Q: How can a nanobody's loops grip a helical surface where oily side chains lie among charged and polar ones, which are costly to take out of water? The target is the flagellar protein FliT from Lactobacillaceae.

Target sequence: MLSSAAISEIVDGLWLSVTSLLNETNRLKKHSRSQRDYDAVVAERVTPRLAALDELIDWLPTDRLSDAAQTRLAAIRQGMSQLKEDQHRQLDADLLKKRNLDREEGRISRHRRF

Starting nanobody: QVQLVESGGGLVQPGGSLRLSCAASGIYIFLYDMGWYRQAPGKQRELVARSTLDGSTNYADSVKGRFTISRDNDKSTVYLQMNSLKPEDTAVYYCNIADEFSTSGRGYDSWGQGTQVTVSS

In silico complex, binder last:
């Protein structure tokens, strides 16, 4: 049976993991140049970690969490919900088009500098 | 990248009210502690109001009863309602987002560029 201190460390670890994944998916949403690239990175780097985090969260003995830990777990669950939504996100086609045009202009500008 | 943009500052007469907004992009604010700080010329930056993840709020003594911090997680925005403003409240107001690990140097701690509040006749 795990101590209260050990359970608290697990909750802190879950929070760090969920925030890391949210930062990753935010970066992908902002910078991916195609739906295929977005989907590929999500399937490789996000989906397996999300499944593992779900198992850990379901395992947690919620009746032994402090009020502070339960509040943090609620935030973790909200972050998981956002990640599940991002798992299947369709990127805006107009945004992808503009993003690719901006990249091409940047590439041309670098060539001109010399 | 995370950007915090404060707005709602300006010039107001004593006794007036302002509502400051801090719009966060690139981050989900429901994961973090949030705060408003202020800095007057020649003074150190000081805490004004703080909202922690556990739902607690904390205020500097000089603003208790006059200022209210709040969040709208759906809009990724933090507010500071400032009532009964005094000349002593004149400062640049900064929004801060931090996590519990930020004090150990391993976490996240980000600041906006600030918005000027001037309380003058």
């Amino acid at each position: 049976m795990l101590s209260s201190a050990a359970i608290s460390e697990i909750v802190d670890g879950l929070w760090l993991s969920v925030t890391s994944l949210l930062n990753e998916t935010n970066r992908l949403k902002k910078h991916s140049r195609s739906q295929r690239d977005y989907d590929a990175v999500v399937a490789e780097r996000v989906t397996p970690r999300l499944a593992a985090l779900d198992e850990l969260i379901d395992w947690l003995p919620t009746d032994r969490l402090s009020d502070a830990a339960q509040t943090r777990l609620a935030a973790i669950r909200q972050g998981m919900s956002q990640l599940k939504e991002d798992q299947h996100r369709q990127l805006d086609a107009d945004l992808l088009k503009k993003r690719n045009l901006d990249r091409e202009e940047g590439r041309i500008s670098r060539h001109r500098r010399f | 990248q995370v950007q915090l943009v404060e707005s709602g500052g300006g010039l107001v007469q004593p006794g007036g009210s302002l509502r400051l907004s801090c719009a966060a992009s690139g981050i989900y604010i429901f994961l973090y502690d949030m705060g408003w700080y202020r800095q007057a010329p020649g003074k150190q930056r000081e805490l004004v109001a703080r909202s922690t993840l556990d739902g607690s709020t904390n205020y500097a003594d000089s603003v208790k009863g006059r200022f209210t911090i709040s969040r709208d997680n759906d809009k990724s925005t933090v507010y500071l309602q400032m009532n009964s403003l005094k000349p002593e409240d004149t400062a640049v107001y900064y929004c801060n987002i931090a996590d519990e690990f930020s004090t150990s140097g391993r976490g996240y701690d980000s600041w906006g560029q600030g918005t000027q509040v001037t309380v003058s006749s």

A: The structures here are predictions, and every outcome is computed from their interfaces rather than measured. Initially, the binder's CDR1 loop sets Tyr28 against target Leu22, Asn26 and Gln82, and Leu31 against target Trp15, Thr19 and Ala75. In CDR3, Glu100 forms a salt bridge with target Arg72. Substitutions are always in the binder, and each design is compared with the parent, the best so far.

Q: What comes of histidine in place of Tyr28, proline of Leu31, glycine of Asp54 and glutamate of Asp99?

A: The combination is computed to be unfavorable. The nanobody cannot be placed reliably, so its new contacts are unknown. Proline may distort CDR1, but no substitution is isolated.

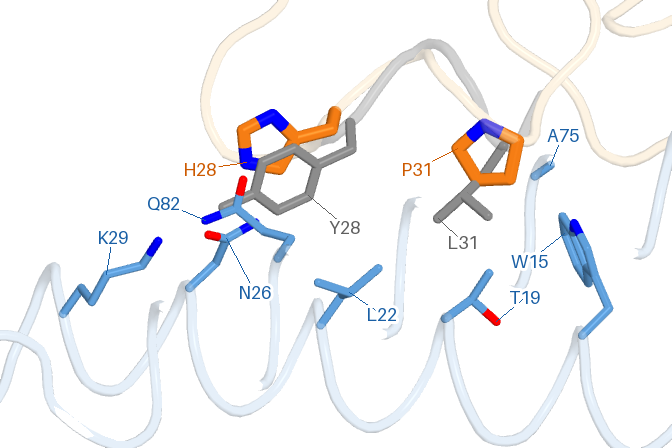
Histidine and proline in place of Tyr28 and Leu31, overlaid on the parent's pose, with old side chains gray, new ones orange, and target residues, including Trp15 and Leu22, blue. Each close-up shows one of several predicted models, with close polar atoms joined by dashes; the text goes by what most predictions agree on, which may be fewer bonds.

Q: And aspartate in place of Tyr28, phenylalanine of Leu31, leucine of Asp54 and lysine of Glu100?

A: This is expected to be a weaker binder. Its placement is uncertain; among several possible causes, lysine would face the like charge of target Arg72.

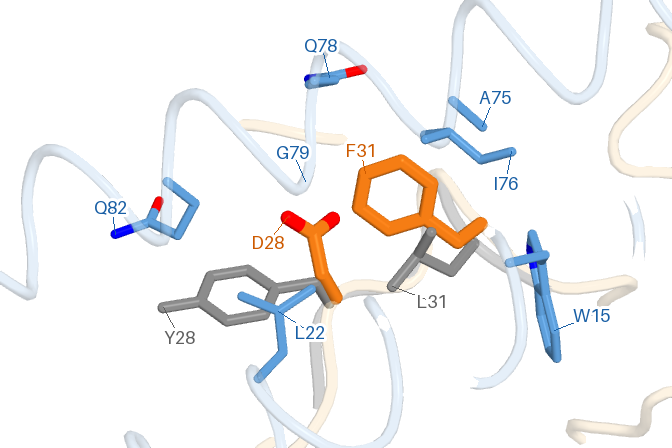
Phenylalanine and aspartate in place of Leu31 and Tyr28, overlaid near target Trp15 and Leu22.

Q: What about alanine in place of Gly26, isoleucine of Tyr28, tyrosine of Phe30 and glutamine of Tyr32?

A: Together they are predicted to be harmful. No dependable arrangement emerges, perhaps because CDR1 gives up rings that cover target Leu22 and Trp15.

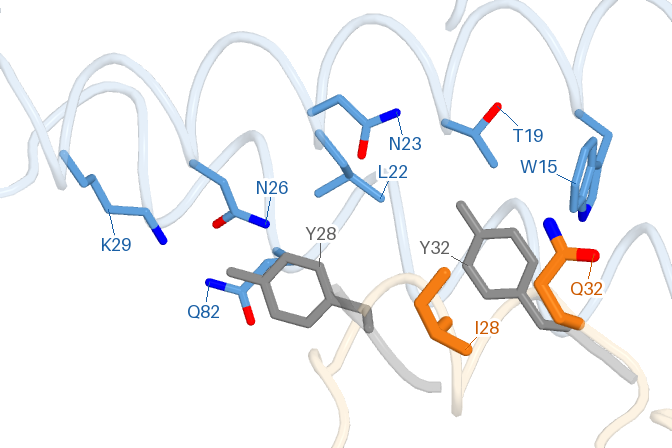
Isoleucine and glutamine in place of Tyr28 and Tyr32, overlaid near target Leu22 and Trp15.

Q: Aspartate in place of Leu53, alone?

A: It is expected to hurt. This CDR2 leucine rests against target Arg72 and Ala75. Aspartate could in principle pair with arginine, but the complex becomes uncertain, suggesting that nonpolar contact matters more here.

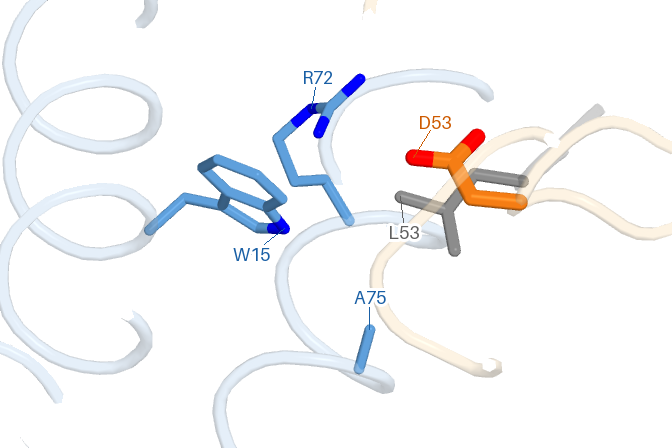
Aspartate in place of Leu53, overlaid near target Arg72 and Ala75.

Q: How about arginine in place of Gly26 and lysine of Tyr28?

A: The modelled interface deteriorates, with no reliable placement, so the starting design remains the parent. Losing the ring, or adding positive charge near target Lys29 and Lys30, could be responsible.

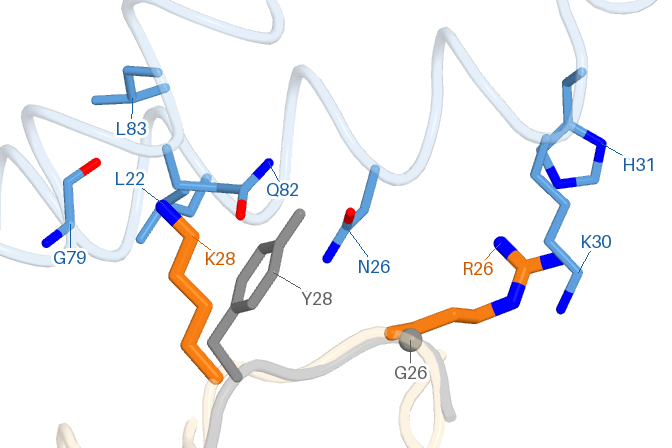
Lysine and arginine in place of Tyr28 and Gly26, overlaid near target Leu22 and Lys30.

Q: And glutamate in place of Gly26 with tyrosine in place of Glu100?

A: The pair is predicted to be helpful, and both carry forward. Where glycine only grazes the target, Glu26 makes a backbone hydrogen bond with target Asn26. Tyr100 lies against target Arg72, replacing the salt bridge, while binder Tyr32 and Asp99 leave target Trp15. Aromatic rings suit arginine's flat charged group, though either substitution could explain the gain.

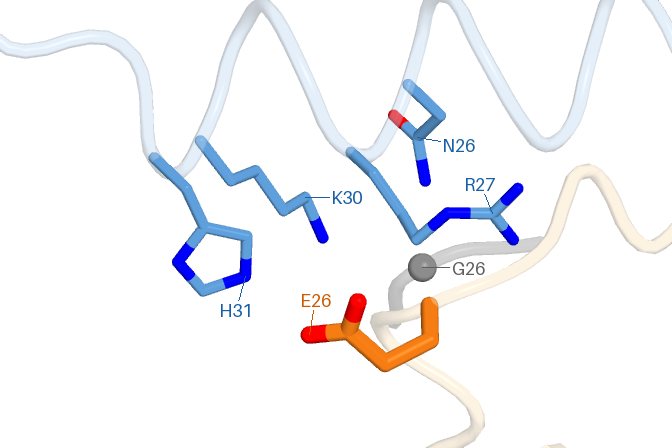
Glutamate in place of Gly26, near target Asn26, Arg27 and Lys30.

Q: What about glycine back in place of Glu26, with arginine in place of Tyr100?

A: That is computed to be strongly unfavorable. The binding arrangement is unresolved; the bond to target Asn26 may be lost, and Arg100 may repel target Arg72.

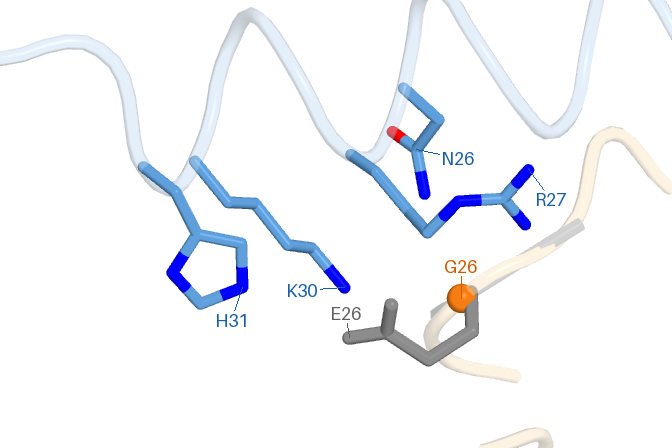
Glycine in place of Glu26, near target Asn26 and Lys30.

Q: Leucine in place of Ile27, threonine of Asp54, glutamate of Tyr100 and tyrosine of Phe101?

A: This design is expected to be a much weaker binder. In the parent, Tyr100 meets target Arg72, and Phe101 meets target Asp12, Trp15 and Leu16. Without a trustworthy new structure, contacts cannot explain the loss.

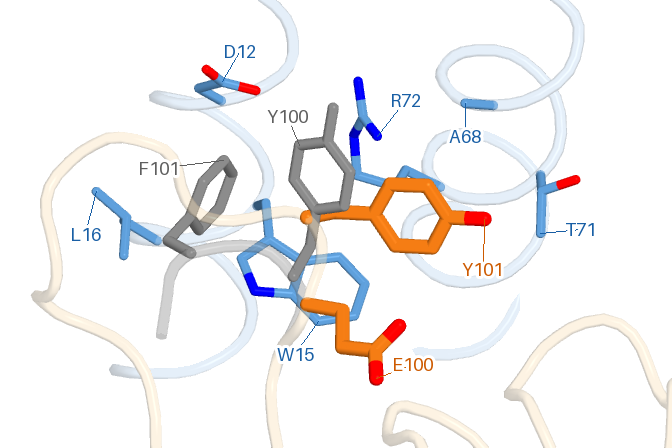
Tyrosine and glutamate in place of Phe101 and Tyr100, overlaid near target Trp15 and Arg72.

Q: What does methionine in place of Leu31 do?

A: The modelled interface improves greatly, making this the parent. Methionine keeps leucine's contacts with target Trp15, Thr19, Leu22 and Ala75 and adds a backbone hydrogen bond with Trp15. Binder Tyr32 and Asp99 also return to that tryptophan. The flexible, unbranched side chain probably fits this largely nonpolar patch better, letting its neighbors settle.

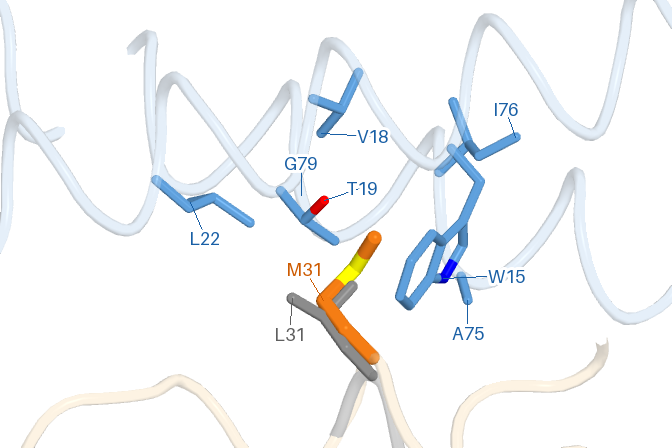
Methionine in place of Leu31, among target Trp15, Thr19, Leu22 and Ala75.

Q: And serine in place of Thr103?

A: It is predicted to be harmless but brings no gain, so threonine stays. Neither side chain touches the target consistently.

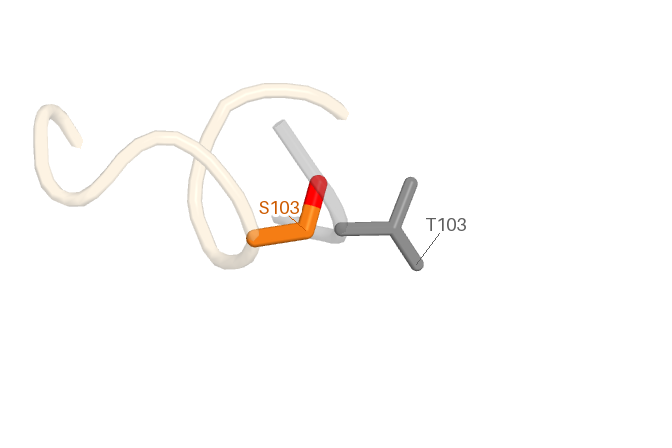
Serine in place of Thr103, with no target residue close enough to draw.

Q: How about glycine in place of Glu26, aspartate of Tyr28, leucine of Met31 and glutamate of Arg106?

A: These are expected to hurt badly, and the nanobody's position becomes uncertain. The design reverses two adopted substitutions, removes the ring beside target Leu22, and may bring negative charge toward target Glu9. Any of these could contribute.

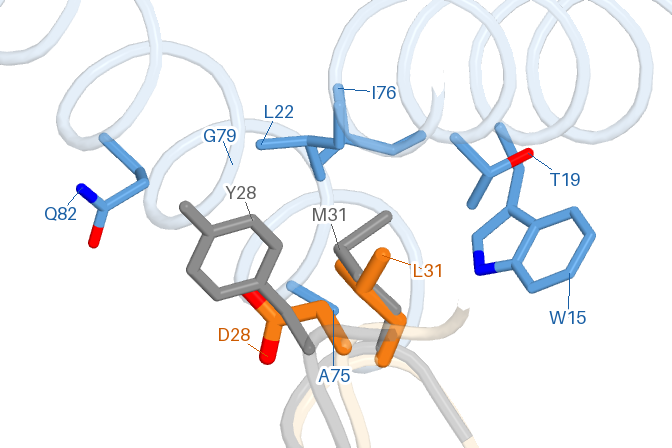
Leucine and aspartate in place of Met31 and Tyr28, overlaid near target Trp15 and Leu22.

Q: What of serine in place of Asp99, proline of Ser102, aspartate of Thr103 and threonine of Ser104?

A: The set is computed to be favorable and joins the parent. Ser99 stays against target Trp15 and gains a backbone hydrogen bond with Arg72. Previously unengaged positions find target partners: Pro102 touches Ala68, Asp103 hydrogen-bonds to Ser66, and Thr104 meets Ser8 and Asp12. Binder Phe101 shifts from target Trp15 to Val11, Ala68 and Ala69. CDR3 appears to reseat as a whole, so no single substitution earns the credit.

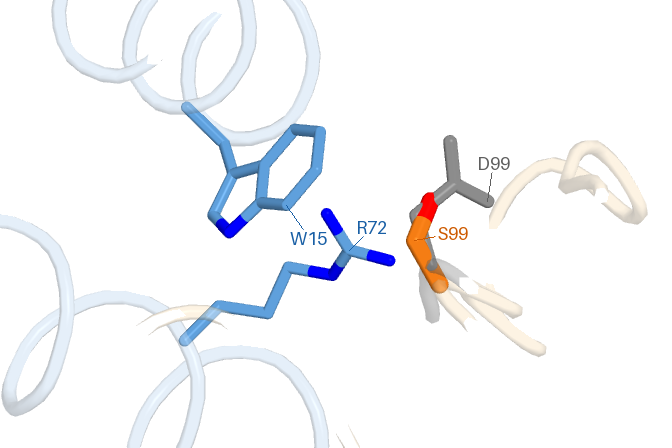
Serine in place of Asp99, beside target Trp15 and Arg72.

Q: Tyrosine in place of Asp103?

A: The modelled interface deteriorates. Tyrosine trades the hydrogen bond to target Ser66 for contact with Ser8. Binder Phe101 leaves target Val11 and Ala68 for Trp15, and Ser99 loses its bond to target Arg72. The bulky ring seems to unseat the loop.

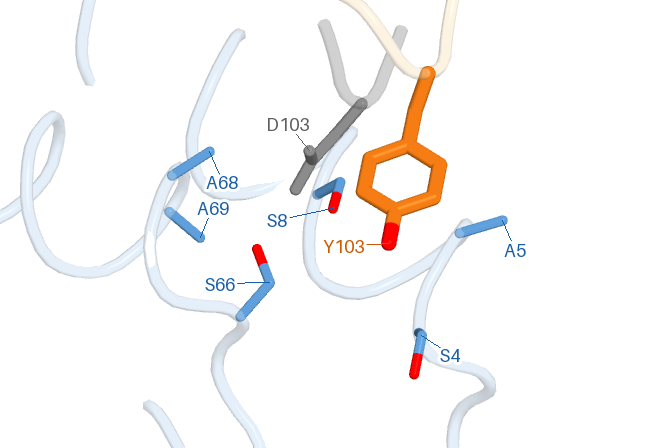
Tyrosine in place of Asp103, near target Ser8 and Ser66.

Q: And arginine in place of Tyr28 with serine in place of Thr104?

A: They are predicted to be harmful together. Arg28 gains a salt bridge with target Asp86 but sits near the positive Lys29, whereas tyrosine hydrogen-bonds to both. Ser104 bonds to target Asp12, yet binder Ser99 and Phe101 lose the same contacts as in the previous design. Either loop could be at fault.

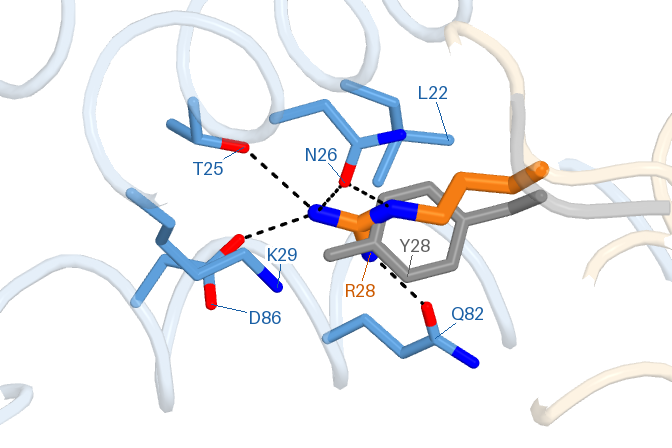
Arginine in place of Tyr28, near target Leu22, Lys29 and Asp86.

Q: What about proline in place of Ser99 and glycine of Phe101?

A: A weaker binder is expected. Proline still touches target Trp15 but lacks the bond to Arg72. Glycine keeps none of the phenyl ring's contacts, and binder residues 102 to 104 also lose partners, suggesting that the loop loosens.

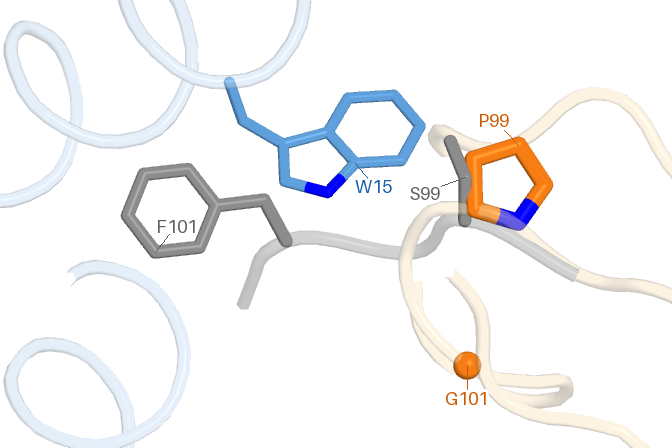
Glycine and proline in place of Phe101 and Ser99, with target Trp15 and the parent overlaid on the new pose.

Q: Leucine in place of Met31 and asparagine of Phe101?

A: This is computed to be unfavorable. Leucine occupies methionine's patch without the backbone bond to target Trp15. Asparagine hydrogen-bonds to target Asp12 but abandons Val11, Ala68 and Ala69, and binder Ser99 loses its bond to Arg72. Both substitutions may contribute.

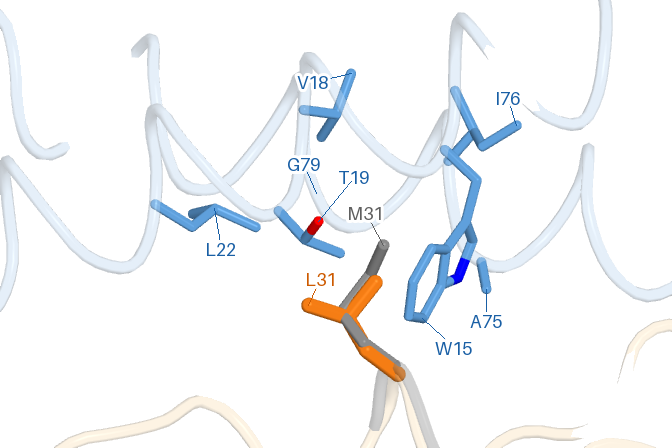
Leucine in place of Met31, among target Trp15, Leu22 and Ala75.

Q: How does tyrosine in place of Phe30 fare?

A: It is expected to hurt. The ring keeps target Gln78 but loses Leu22 and Gly79. CDR1 gains contacts with target Asn23 and Thr19, while binder Glu26 and Ser99 lose their backbone bonds. Accommodating the hydroxyl probably shifts the nanobody.

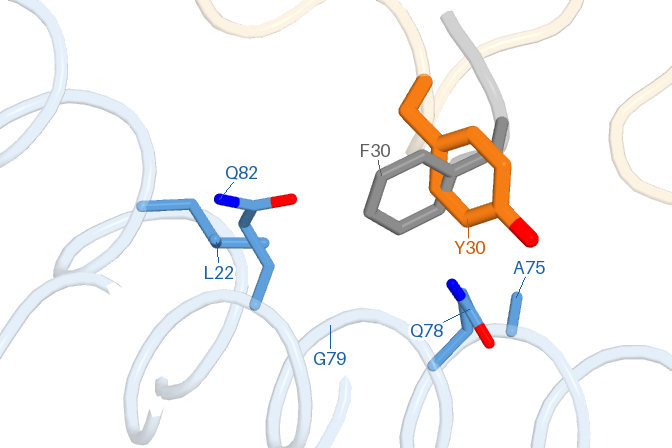
Tyrosine in place of Phe30, near target Leu22, Gln78 and Gly79.

Q: And histidine in place of Tyr28, alone?

A: The modelled interface is about as good, and the parent stays. Histidine lacks tyrosine's hydrogen bonds to target Lys29 and Asp86, but bonds to Asn26 and still covers Leu22, Asn26 and Gln82. A ring may matter more than those particular bonds.

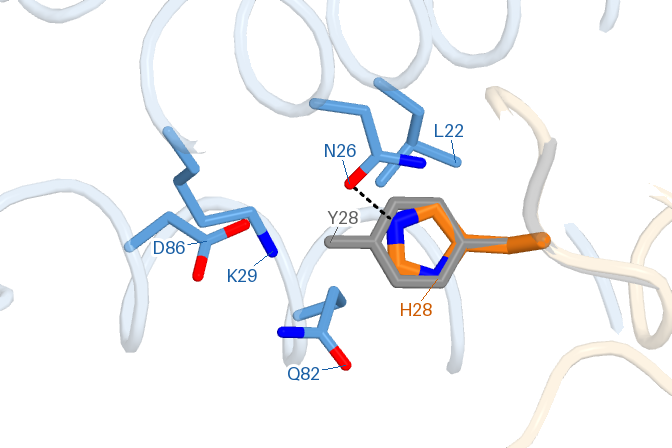
Histidine in place of Tyr28, near target Leu22, Asn26 and Gln82.

Q: Which design is best overall?

A: The one carrying Glu26, Met31, Ser99, Tyr100, Pro102, Asp103 and Thr104. It is predicted to bind far better than the start, with a confidently modelled interface.

Final sequence: QVQLVESGGGLVQPGGSLRLSCAASEIYIFMYDMGWYRQAPGKQRELVARSTLDGSTNYADSVKGRFTISRDNDKSTVYLQMNSLKPEDTAVYYCNIASYFPDTGRGYDSWGQGTQVTVSS

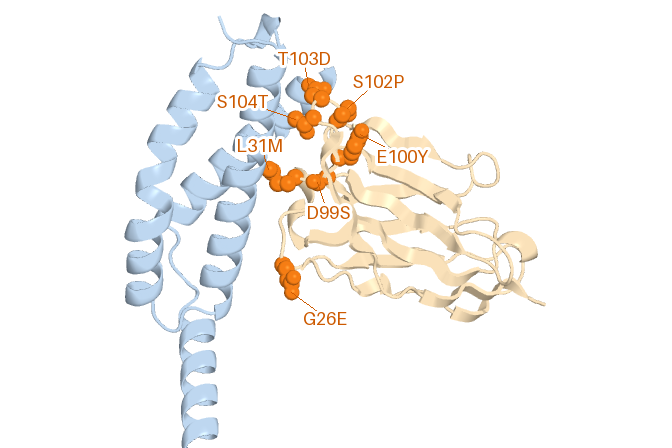
The whole final complex, with the target pale blue, the binder pale orange, and side chains that differ from the start as orange spheres.

Q: So what does this target want from a binder?

A: In CDR1, the predictions favor methionine at 31 against target Trp15, Leu22 and Ala75, phenylalanine rather than tyrosine at 30, and a polar ring, tyrosine or histidine, at 28. In CDR2, they prefer leucine to aspartate at 53.

In CDR3, they favor a nonpolar ring at 101 against target Val11, Ala68 and Ala69, and a small hydrogen-bonding side chain at 103 for target Ser66. Glu26 and Tyr100 are supported only as a pair, and Ser99, Pro102 and Thr104 only within their group.

Designs with positive charge at binder positions 26, 28 or 100, near the target's lysines and Arg72, are all predicted to be weaker, though each carries other substitutions. The predictions also discourage bulk at 103, and new contacts that cost the backbone hydrogen bonds with target Trp15, Asn26 and Arg72.